An arginine, set on a helix beside a run of hydrophobic side chains, is the most distinctive residue of this site on the peptide maturation system acyl carrier-related protein from Clostridium. The binder is a nanobody, numbered sequentially along its chain. All structures and binding outcomes here come from prediction rather than experiment.

Target sequence: MKSSIINNIFIRRTGIDFQKNIQLQNVSLLGEQIGIKPRDLVLILFDIEKEMGISVSADYINVGKFNTYENILKCIDE

Starting nanobody: QVQLVESGGGLVQAGDSLRLSCAASGRTSSDLLMAWFRQAPGKEREFVAAILGDPDYAYYADSVRGRFTISKDNAKNTVNLRMNSLKSEDTAIYYCAAADLETTFLGFKESSYTYWGQGTQVTVSS

Structure prediction before any mutation:
């Protein structure tokens, strides 16, 4: 399923199971509370594209919608 | 700290192929996201393609997807853009750029990139 693929990518890249930590789904990934590096966010993007066989729109990324678990799910699940 | 020099531009006919190269020197690392941008006359500079190189991940603007291929030669420390099926709309100055992913990522837009080459002209006649 798309959401389990995404959740597994996030576990691998962040160490957080966002399906078990719902309160973190709206928290900025680059912010202090989660604190991933910018490289990790780029790797998440590429992992999603490779493992799901999709192309994520640069418009979504460039307007800042690639910033939280929830927003990334919405971006992909259109 | 990172110097970028483009080469390979020129005048070609629609339907032709062309290969651009970008040589990187100075402090280079696997944390650099390398990219090509282009600027057509009277337009803003726009994103074309990016590559991380290790892992070998690439991202393309929709307008070039399927026609352009970005690649990185880690041994020569060069990034290449192979441009197939060229159109007059591809006429532009092409710039090599690099972003240090230790410090920032603001998307594939121009403001994410700290290091820039001087540009190479590509002209596609119809």
């Amino acid at each position: 399923m798309k959401s389990s693929i995404i959740n597994n990518i996030f576990i691998r890249r962040t160490g957080i199971d966002f399906q078990k930590n719902i309160q973190l789904q709206n928290v900025s990934l680059l912010g202090e509370q989660i604190g991933i590096k910018p490289r990790d966010l780029v790797l998440i993007l590429f992992d999603i594209e490779k493992e799901m066989g999709i192309s994520v729109s640069a418009d979504y990324i460039n307007v800042g919608k690639f910033n939280t678990y929830e927003n990334i799910l919405k971006c992909i699940d259109e | 700290q990172v110097q970028l020099v483009e080469s390979g531009g020129g005048l070609v006919q629609a339907g032709d192929s062309l290969r651009l190269s970008c040589a990187a020197s100075g402090r280079t690392s696997s944390d650099l996201l390398m990219a090509w941008f282009r600027q057509a006359p009277g337009k803003e500079r726009e994103f074309v393609a990016a590559i991380l190189g290790d892992p070998d991940y690439a991202y393309y603007a929709d307008s070039v997807r399927g026609r352009f291929t970005i690649s990185k030669d880690n041994a020569k420390n060069t990034v290449n853009l192979r441009m197939n099926s060229l159109k007059s709309e591809d006429t532009a100055i092409y710039y090599c750029a690099a972003a240090d992913l230790e410090t920032t990522f603001l998307g594939f837009k121009e403001s994410s990139y700290t290091y820039w080459g001087q540009g190479t002209q590509v002209t596609v006649s119809s």

In the starting model, CDR1 meets target Arg39, CDR2 lies over target Leu43 and Phe46, and CDR3 extends from target Arg39 to Ile61 and Asn62. Every mutation is made in the nanobody, and each variant is compared with the parent sequence, the best design up to that point.

## Positions 55, 57, 105 and 107

The first variant has threonine in place of Pro55, leucine in place of Tyr57, leucine in place of Phe105 and phenylalanine in place of Gly107. Pro55 and Tyr57 rest on target Leu43, the tyrosine also reaching target Phe46 and Asp47. Phe105 covers target Val42 and Ile61, while Gly107 makes little contact.

These mutations greatly weaken predicted affinity. No reliable complex emerges, perhaps because two aromatic contacts go at once.

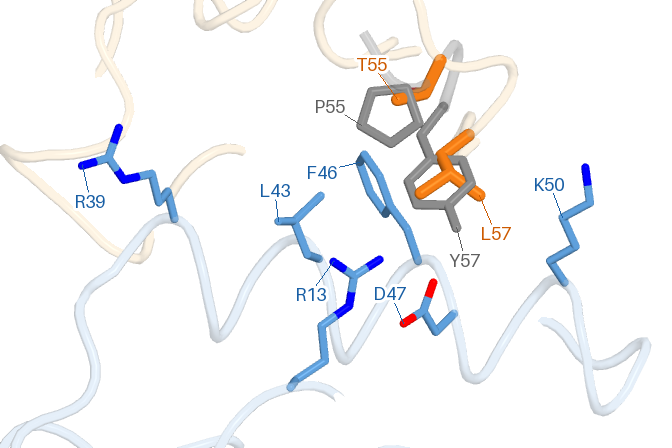
Leucine in place of Tyr57 and threonine in place of Pro55 near target Leu43, Phe46 and Asp47, with old side chains gray, new ones orange and target residues blue. Each close-up shows one of several predicted models, with close polar atoms joined by dashes; the text goes by what most predictions agree on, which may be fewer bonds.

## Positions 57 and 106

Aspartate in place of Tyr57, which hydrogen-bonds to target Asp47, accompanies phenylalanine in place of Leu106, which grazes target Asn62.

Predicted affinity stands far below the parent's. The pose is uncertain, but a carboxylate near target Asp47 could be repelled.

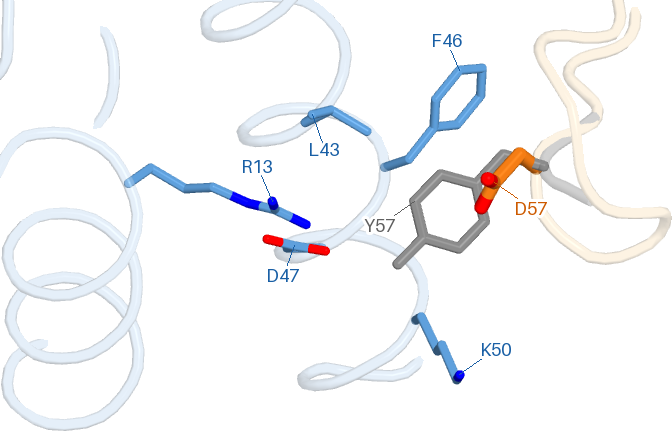
Aspartate in place of Tyr57, overlaid on the parent's pose near target Phe46, Asp47 and Lys50.

## Positions 28 and 58

This variant has isoleucine in place of Thr28, which has no lasting contact, and glycine in place of Ala58, which brushes target Phe46.

Its modelled binding is much stronger, and it becomes the parent. Neither new residue makes substantial contact, but CDR2 rearranges. Leu52 settles on target Arg39 and Val42, Asp54 pairs with target Lys50, and Tyr57 leaves target Leu43 and now hydrogen-bonds to target Glu49. Glycine's flexibility may permit this shift, although its contribution is not isolated.

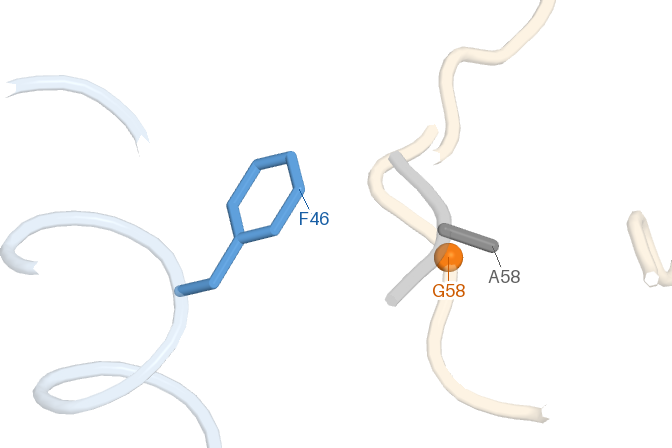
Glycine in place of Ala58 beside target Phe46.

## Positions 52 and 101

Glutamate in place of Leu52 comes with methionine in place of Leu101. Both leucines lie against target Arg39 and Val42.

The pair weakens predicted affinity. Glu52 forms a salt bridge with target Arg39, but both positions release target Val42, and Ser30 loses its hydrogen bond to the arginine. The added charge apparently fails to repay these losses, even with other residues moving onto the valine.

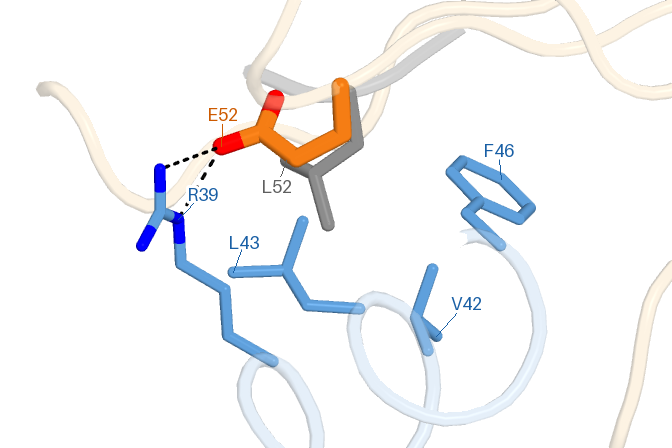
Glutamate in place of Leu52 among target Arg39, Val42, Leu43 and Phe46.

## Positions 57 and 59

Next come lysine in place of Tyr57 and alanine in place of Tyr59. Both rings contact target Phe46 and Glu49, and Tyr59 hydrogen-bonds to the backbone of target Val56 and Ala58.

Computed affinity falls far below the parent's, with no dependable pose. Removing both rings probably leaves target Phe46 poorly covered.

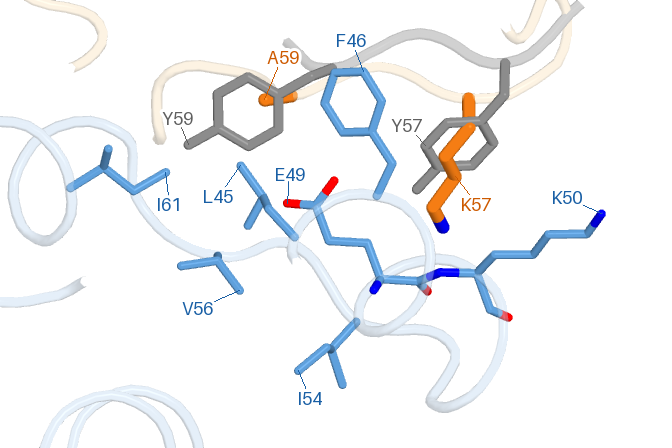
Alanine in place of Tyr59 and lysine in place of Tyr57 near target Leu45, Phe46, Glu49 and Lys50.

## Positions 59 and 101

Tryptophan in place of Tyr59, whose ring also meets target Leu45, joins glutamate in place of Leu101, which lies on target Pro38, Arg39 and Val42.

Binding is predicted to be much weaker, and the placement is unresolved. Tryptophan lacks the hydroxyl and may be too bulky, while glutamate brings charge to a partly hydrophobic surface.

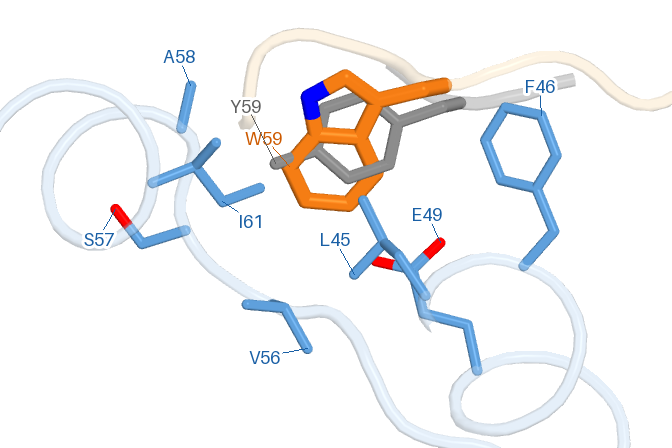
Tryptophan in place of Tyr59 near target Leu45, Phe46, Val56 and Ala58.

## Positions 30 and 101 to 103

This variant has isoleucine in place of both Ser30 and Leu101, leucine in place of Glu102 and serine in place of Thr103. Ser30 hydrogen-bonds through its backbone to target Arg39, Leu101 reaches target Val42, and the other two skim target Pro38.

The set sharply lowers predicted affinity. Ile30 keeps only packing against the arginine, Ile101 misses the valine, and CDR2 loses its links to target Glu49 and Lys50. Branching nearer the backbone may make isoleucine a poor fit at 101.

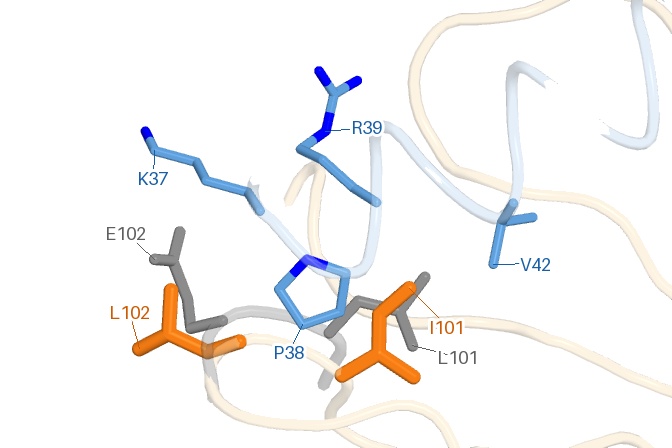
Isoleucine in place of Leu101 and leucine in place of Glu102 near target Pro38, Arg39 and Val42.

## Positions 56 to 58 and 105

The mutations are arginine in place of Asp56, asparagine in place of Tyr57, alanine in place of Gly58 and proline in place of Phe105. Asp56 and Gly58 contribute little contact, Tyr57 spans target Phe46, Glu49 and Lys50, and Phe105 covers target Val42 and Ile61.

Modelled affinity lies well below the parent's. Asn57 lacks the hydrogen bond to target Glu49, and Pro105 leaves the interface. Leu106 takes over the phenylalanine's partners, seemingly without making up the deficit.

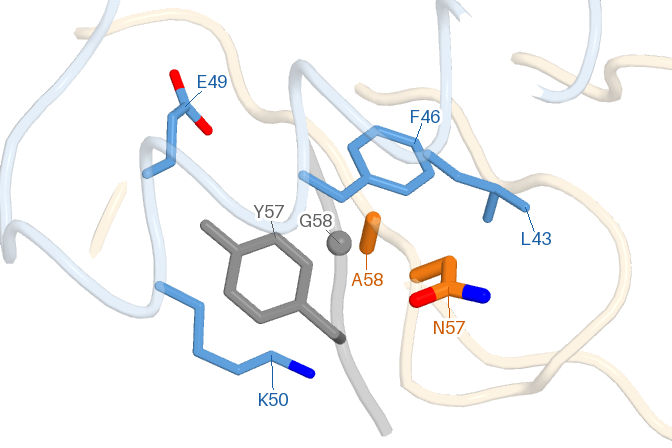
Asparagine in place of Tyr57 and alanine in place of Gly58 near target Leu43, Phe46, Glu49 and Lys50.

## Positions 28, 57, 58 and 103

Threonine in place of Ile28 and alanine in place of Gly58 restore the starting residues, alongside phenylalanine in place of Tyr57 and asparagine in place of Thr103. Only the tyrosine has substantial contacts, including its hydrogen bond to target Glu49.

Expected binding is far weaker, and no credible pose forms. The missing hydroxyl and the reversal of an earlier gain are both plausible causes.

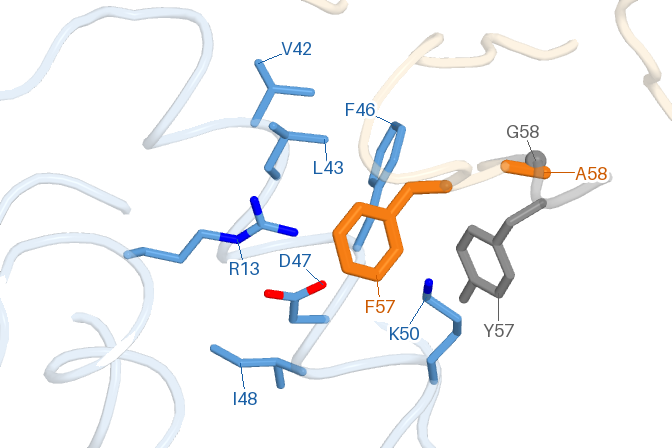
Phenylalanine in place of Tyr57 and alanine in place of Gly58, overlaid on the parent's pose near target Leu43, Phe46 and Asp47.

## Positions 34, 102, 104 and 106

This variant has isoleucine in place of Met34, aspartate in place of Glu102, and phenylalanine in place of both Thr104 and Leu106. Glu102 and Thr104 graze target Pro38, and the others have no persistent contact.

The mutations improve predicted affinity, and all four pass into the new parent. Asp102 forms a salt bridge with target Arg39, Phe104 covers target Pro38 and Val42, and Phe106 nestles among target Leu41, Val42, Ile61 and Phe66. Ile34 stays clear of the interface. The added hydrophobic burial and charge pairing probably outweigh the lost bridge from Asp54 to target Lys50.

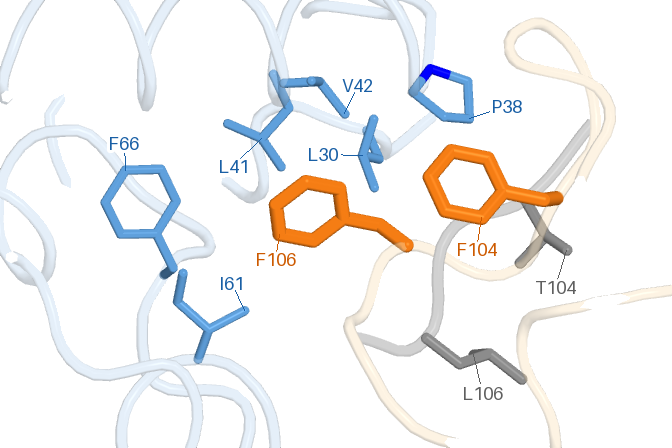
Phenylalanine in place of Leu106 and Thr104 among target Pro38, Leu41, Val42, Ile61 and Phe66.

## Positions 101 and 107

Asparagine in place of Leu101 accompanies histidine in place of Gly107. Leu101 now shares a backbone hydrogen bond with target Arg39 and rests on target Val42, while Gly107 skirts target Ile61 and Asn62.

Predicted affinity drops far below the parent's, without a settled pose. Asparagine may be too polar for the valine, or histidine may crowd the loop.

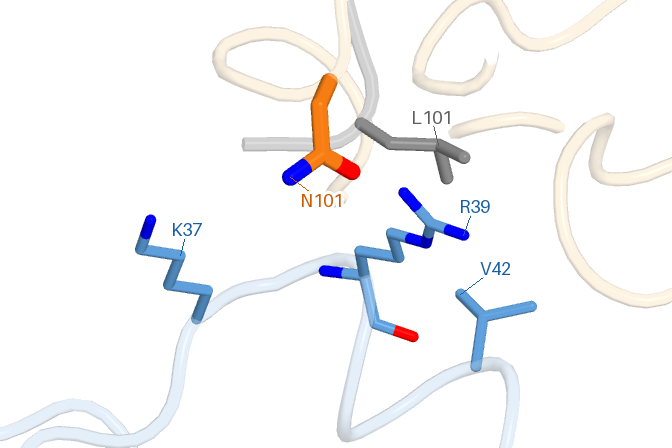
Asparagine in place of Leu101 near target Lys37, Arg39 and Val42.

## Positions 54 and 101

Here glutamine in place of Asp54, now without a regular partner, joins phenylalanine in place of Leu101, which sits against target Arg39 and Val42.

Computed binding is much weaker. Gln54 only brushes target Leu43. Phe101 touches the arginine but loses the backbone hydrogen bond and the valine, suggesting that shape matters here as well as hydrophobicity.

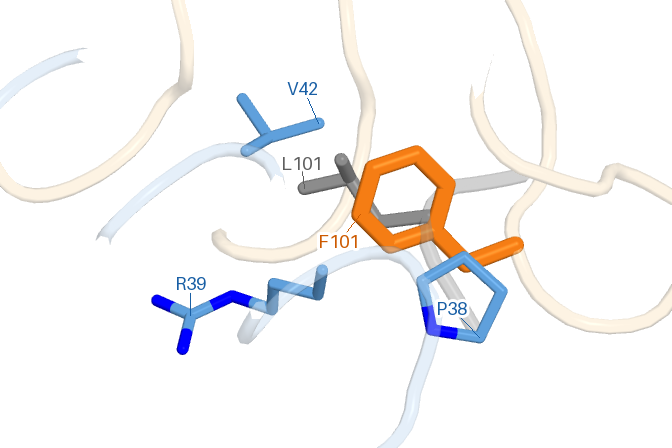
Phenylalanine in place of Leu101 near target Pro38, Arg39 and Val42.

## Positions 57 and 102

Aspartate in place of Tyr57 and glutamine in place of Asp102 alter the residues bonded to target Glu49 and Arg39, respectively.

The combination greatly reduces predicted affinity. Asp57 gains a salt bridge with target Lys50 but leaves target Phe46, while Gln102 loses the arginine, as does the backbone of Leu101. The new ion pair seems a poor exchange.

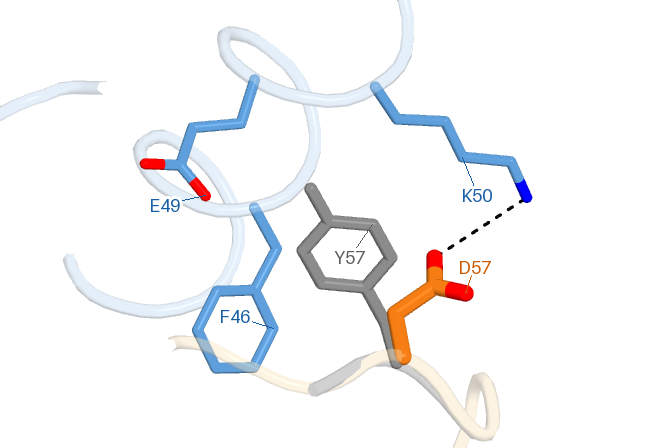
Aspartate in place of Tyr57 near target Phe46, Glu49 and Lys50.

## Positions 57, 101, 102 and 106

This variant has valine in place of Tyr57, phenylalanine in place of Leu101, tyrosine in place of Asp102 and leucine in place of Phe106. The original residues contact target Phe46, Val42, Arg39 and Phe66, respectively, among others.

Expected affinity stands far below the parent's. No trustworthy arrangement appears, probably because several anchors change together.

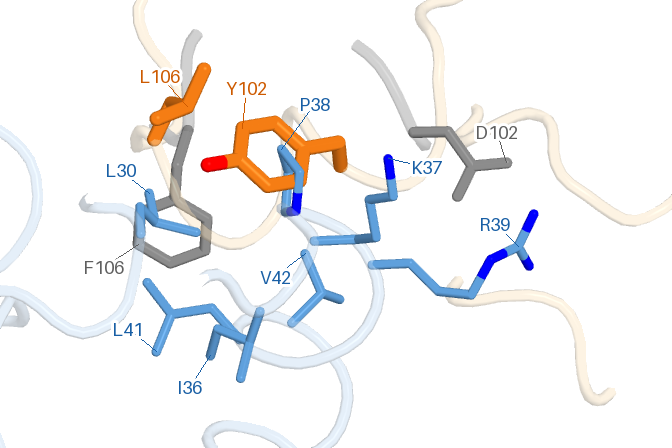
Leucine in place of Phe106 and tyrosine in place of Asp102, overlaid on the parent's pose near target Pro38, Arg39, Leu41 and Val42.

## Positions 31 and 101

Asparagine is introduced in place of both Asp31, which forms a salt bridge with target Arg39, and Leu101, which lies against that arginine.

Modelled binding is far weaker and the pose is indeterminate. The arginine would lose both a countercharge and a hydrophobic neighbor, which may explain the result.

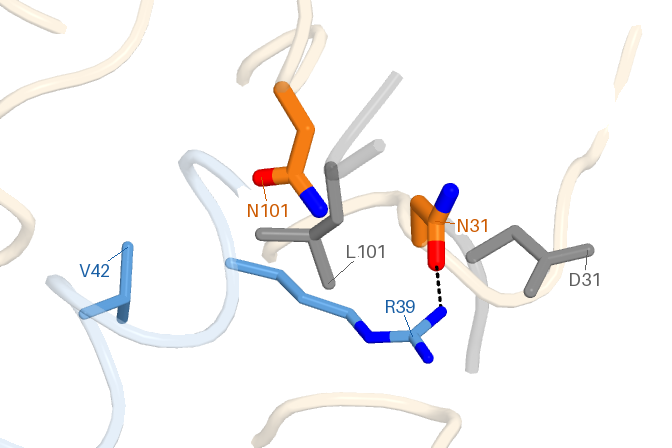
Asparagine in place of Leu101 and Asp31 near target Arg39 and Val42.

## Positions 31, 59, 104 and 106

The mutations are leucine in place of Asp31, phenylalanine in place of Tyr59, arginine in place of Phe104 and isoleucine in place of Phe106. Asp31 pairs with target Arg39, Tyr59 bonds to the target backbone, and both phenylalanines cover target Val42.

Together they markedly weaken predicted affinity. Leu31 touches the arginine without balancing its charge, and Phe59 keeps the ring contacts but loses the hydrogen bonds. Arg104 and Ile106 hardly reach the target. Any of these losses could contribute.

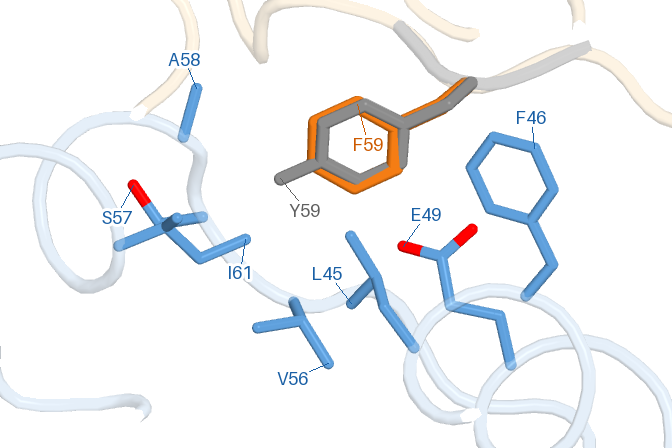
Phenylalanine in place of Tyr59 near target Leu45, Phe46, Val56 and Ala58.

## The resulting design

The best design carries Ile28, Ile34, Gly58, Asp102, Phe104 and Phe106. It has a confidently modelled interface and is predicted to bind far better than the starting nanobody.

Final sequence: QVQLVESGGGLVQAGDSLRLSCAASGRISSDLLIAWFRQAPGKEREFVAAILGDPDYGYYADSVRGRFTISKDNAKNTVNLRMNSLKSEDTAIYYCAAADLDTFFFGFKESSYTYWGQGTQVTVSS

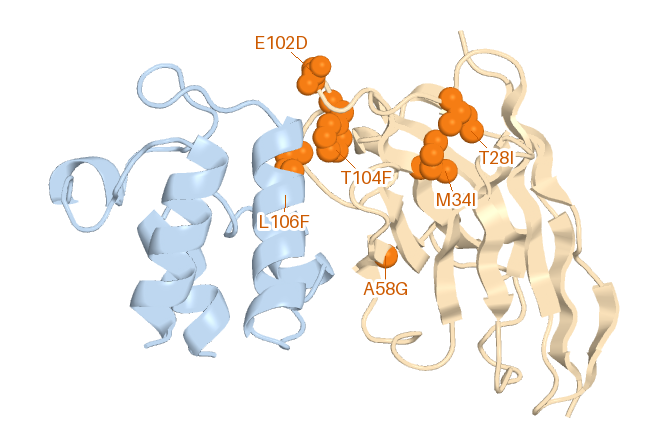
The whole final complex, with the target pale blue, the nanobody pale orange and side chains that differ from the start as orange spheres.

Because mutations always come in groups, preferences at single positions remain inferences. Around target Arg39, the predictions favor aspartates at nanobody positions 31 and 102, with a leucine at 101 that also reaches target Val42. They favor phenylalanines at 104, 106 and 108 across the hydrophobic surface of target Pro38, Leu41, Val42, Leu45, Ile61 and Phe66, and a leucine at 52 over target Val42, Leu43 and Phe46.

Near target Phe46, the favored arrangement is tyrosines at 57 and 59 with a glycine between them, their rings providing packing and their hydroxyls suited to target Glu49 and the nearby backbone. The predictions argue against replacing either tyrosine or Leu101, neutralizing the aspartates beside target Arg39, or trading hydrophobic contact for a new salt bridge.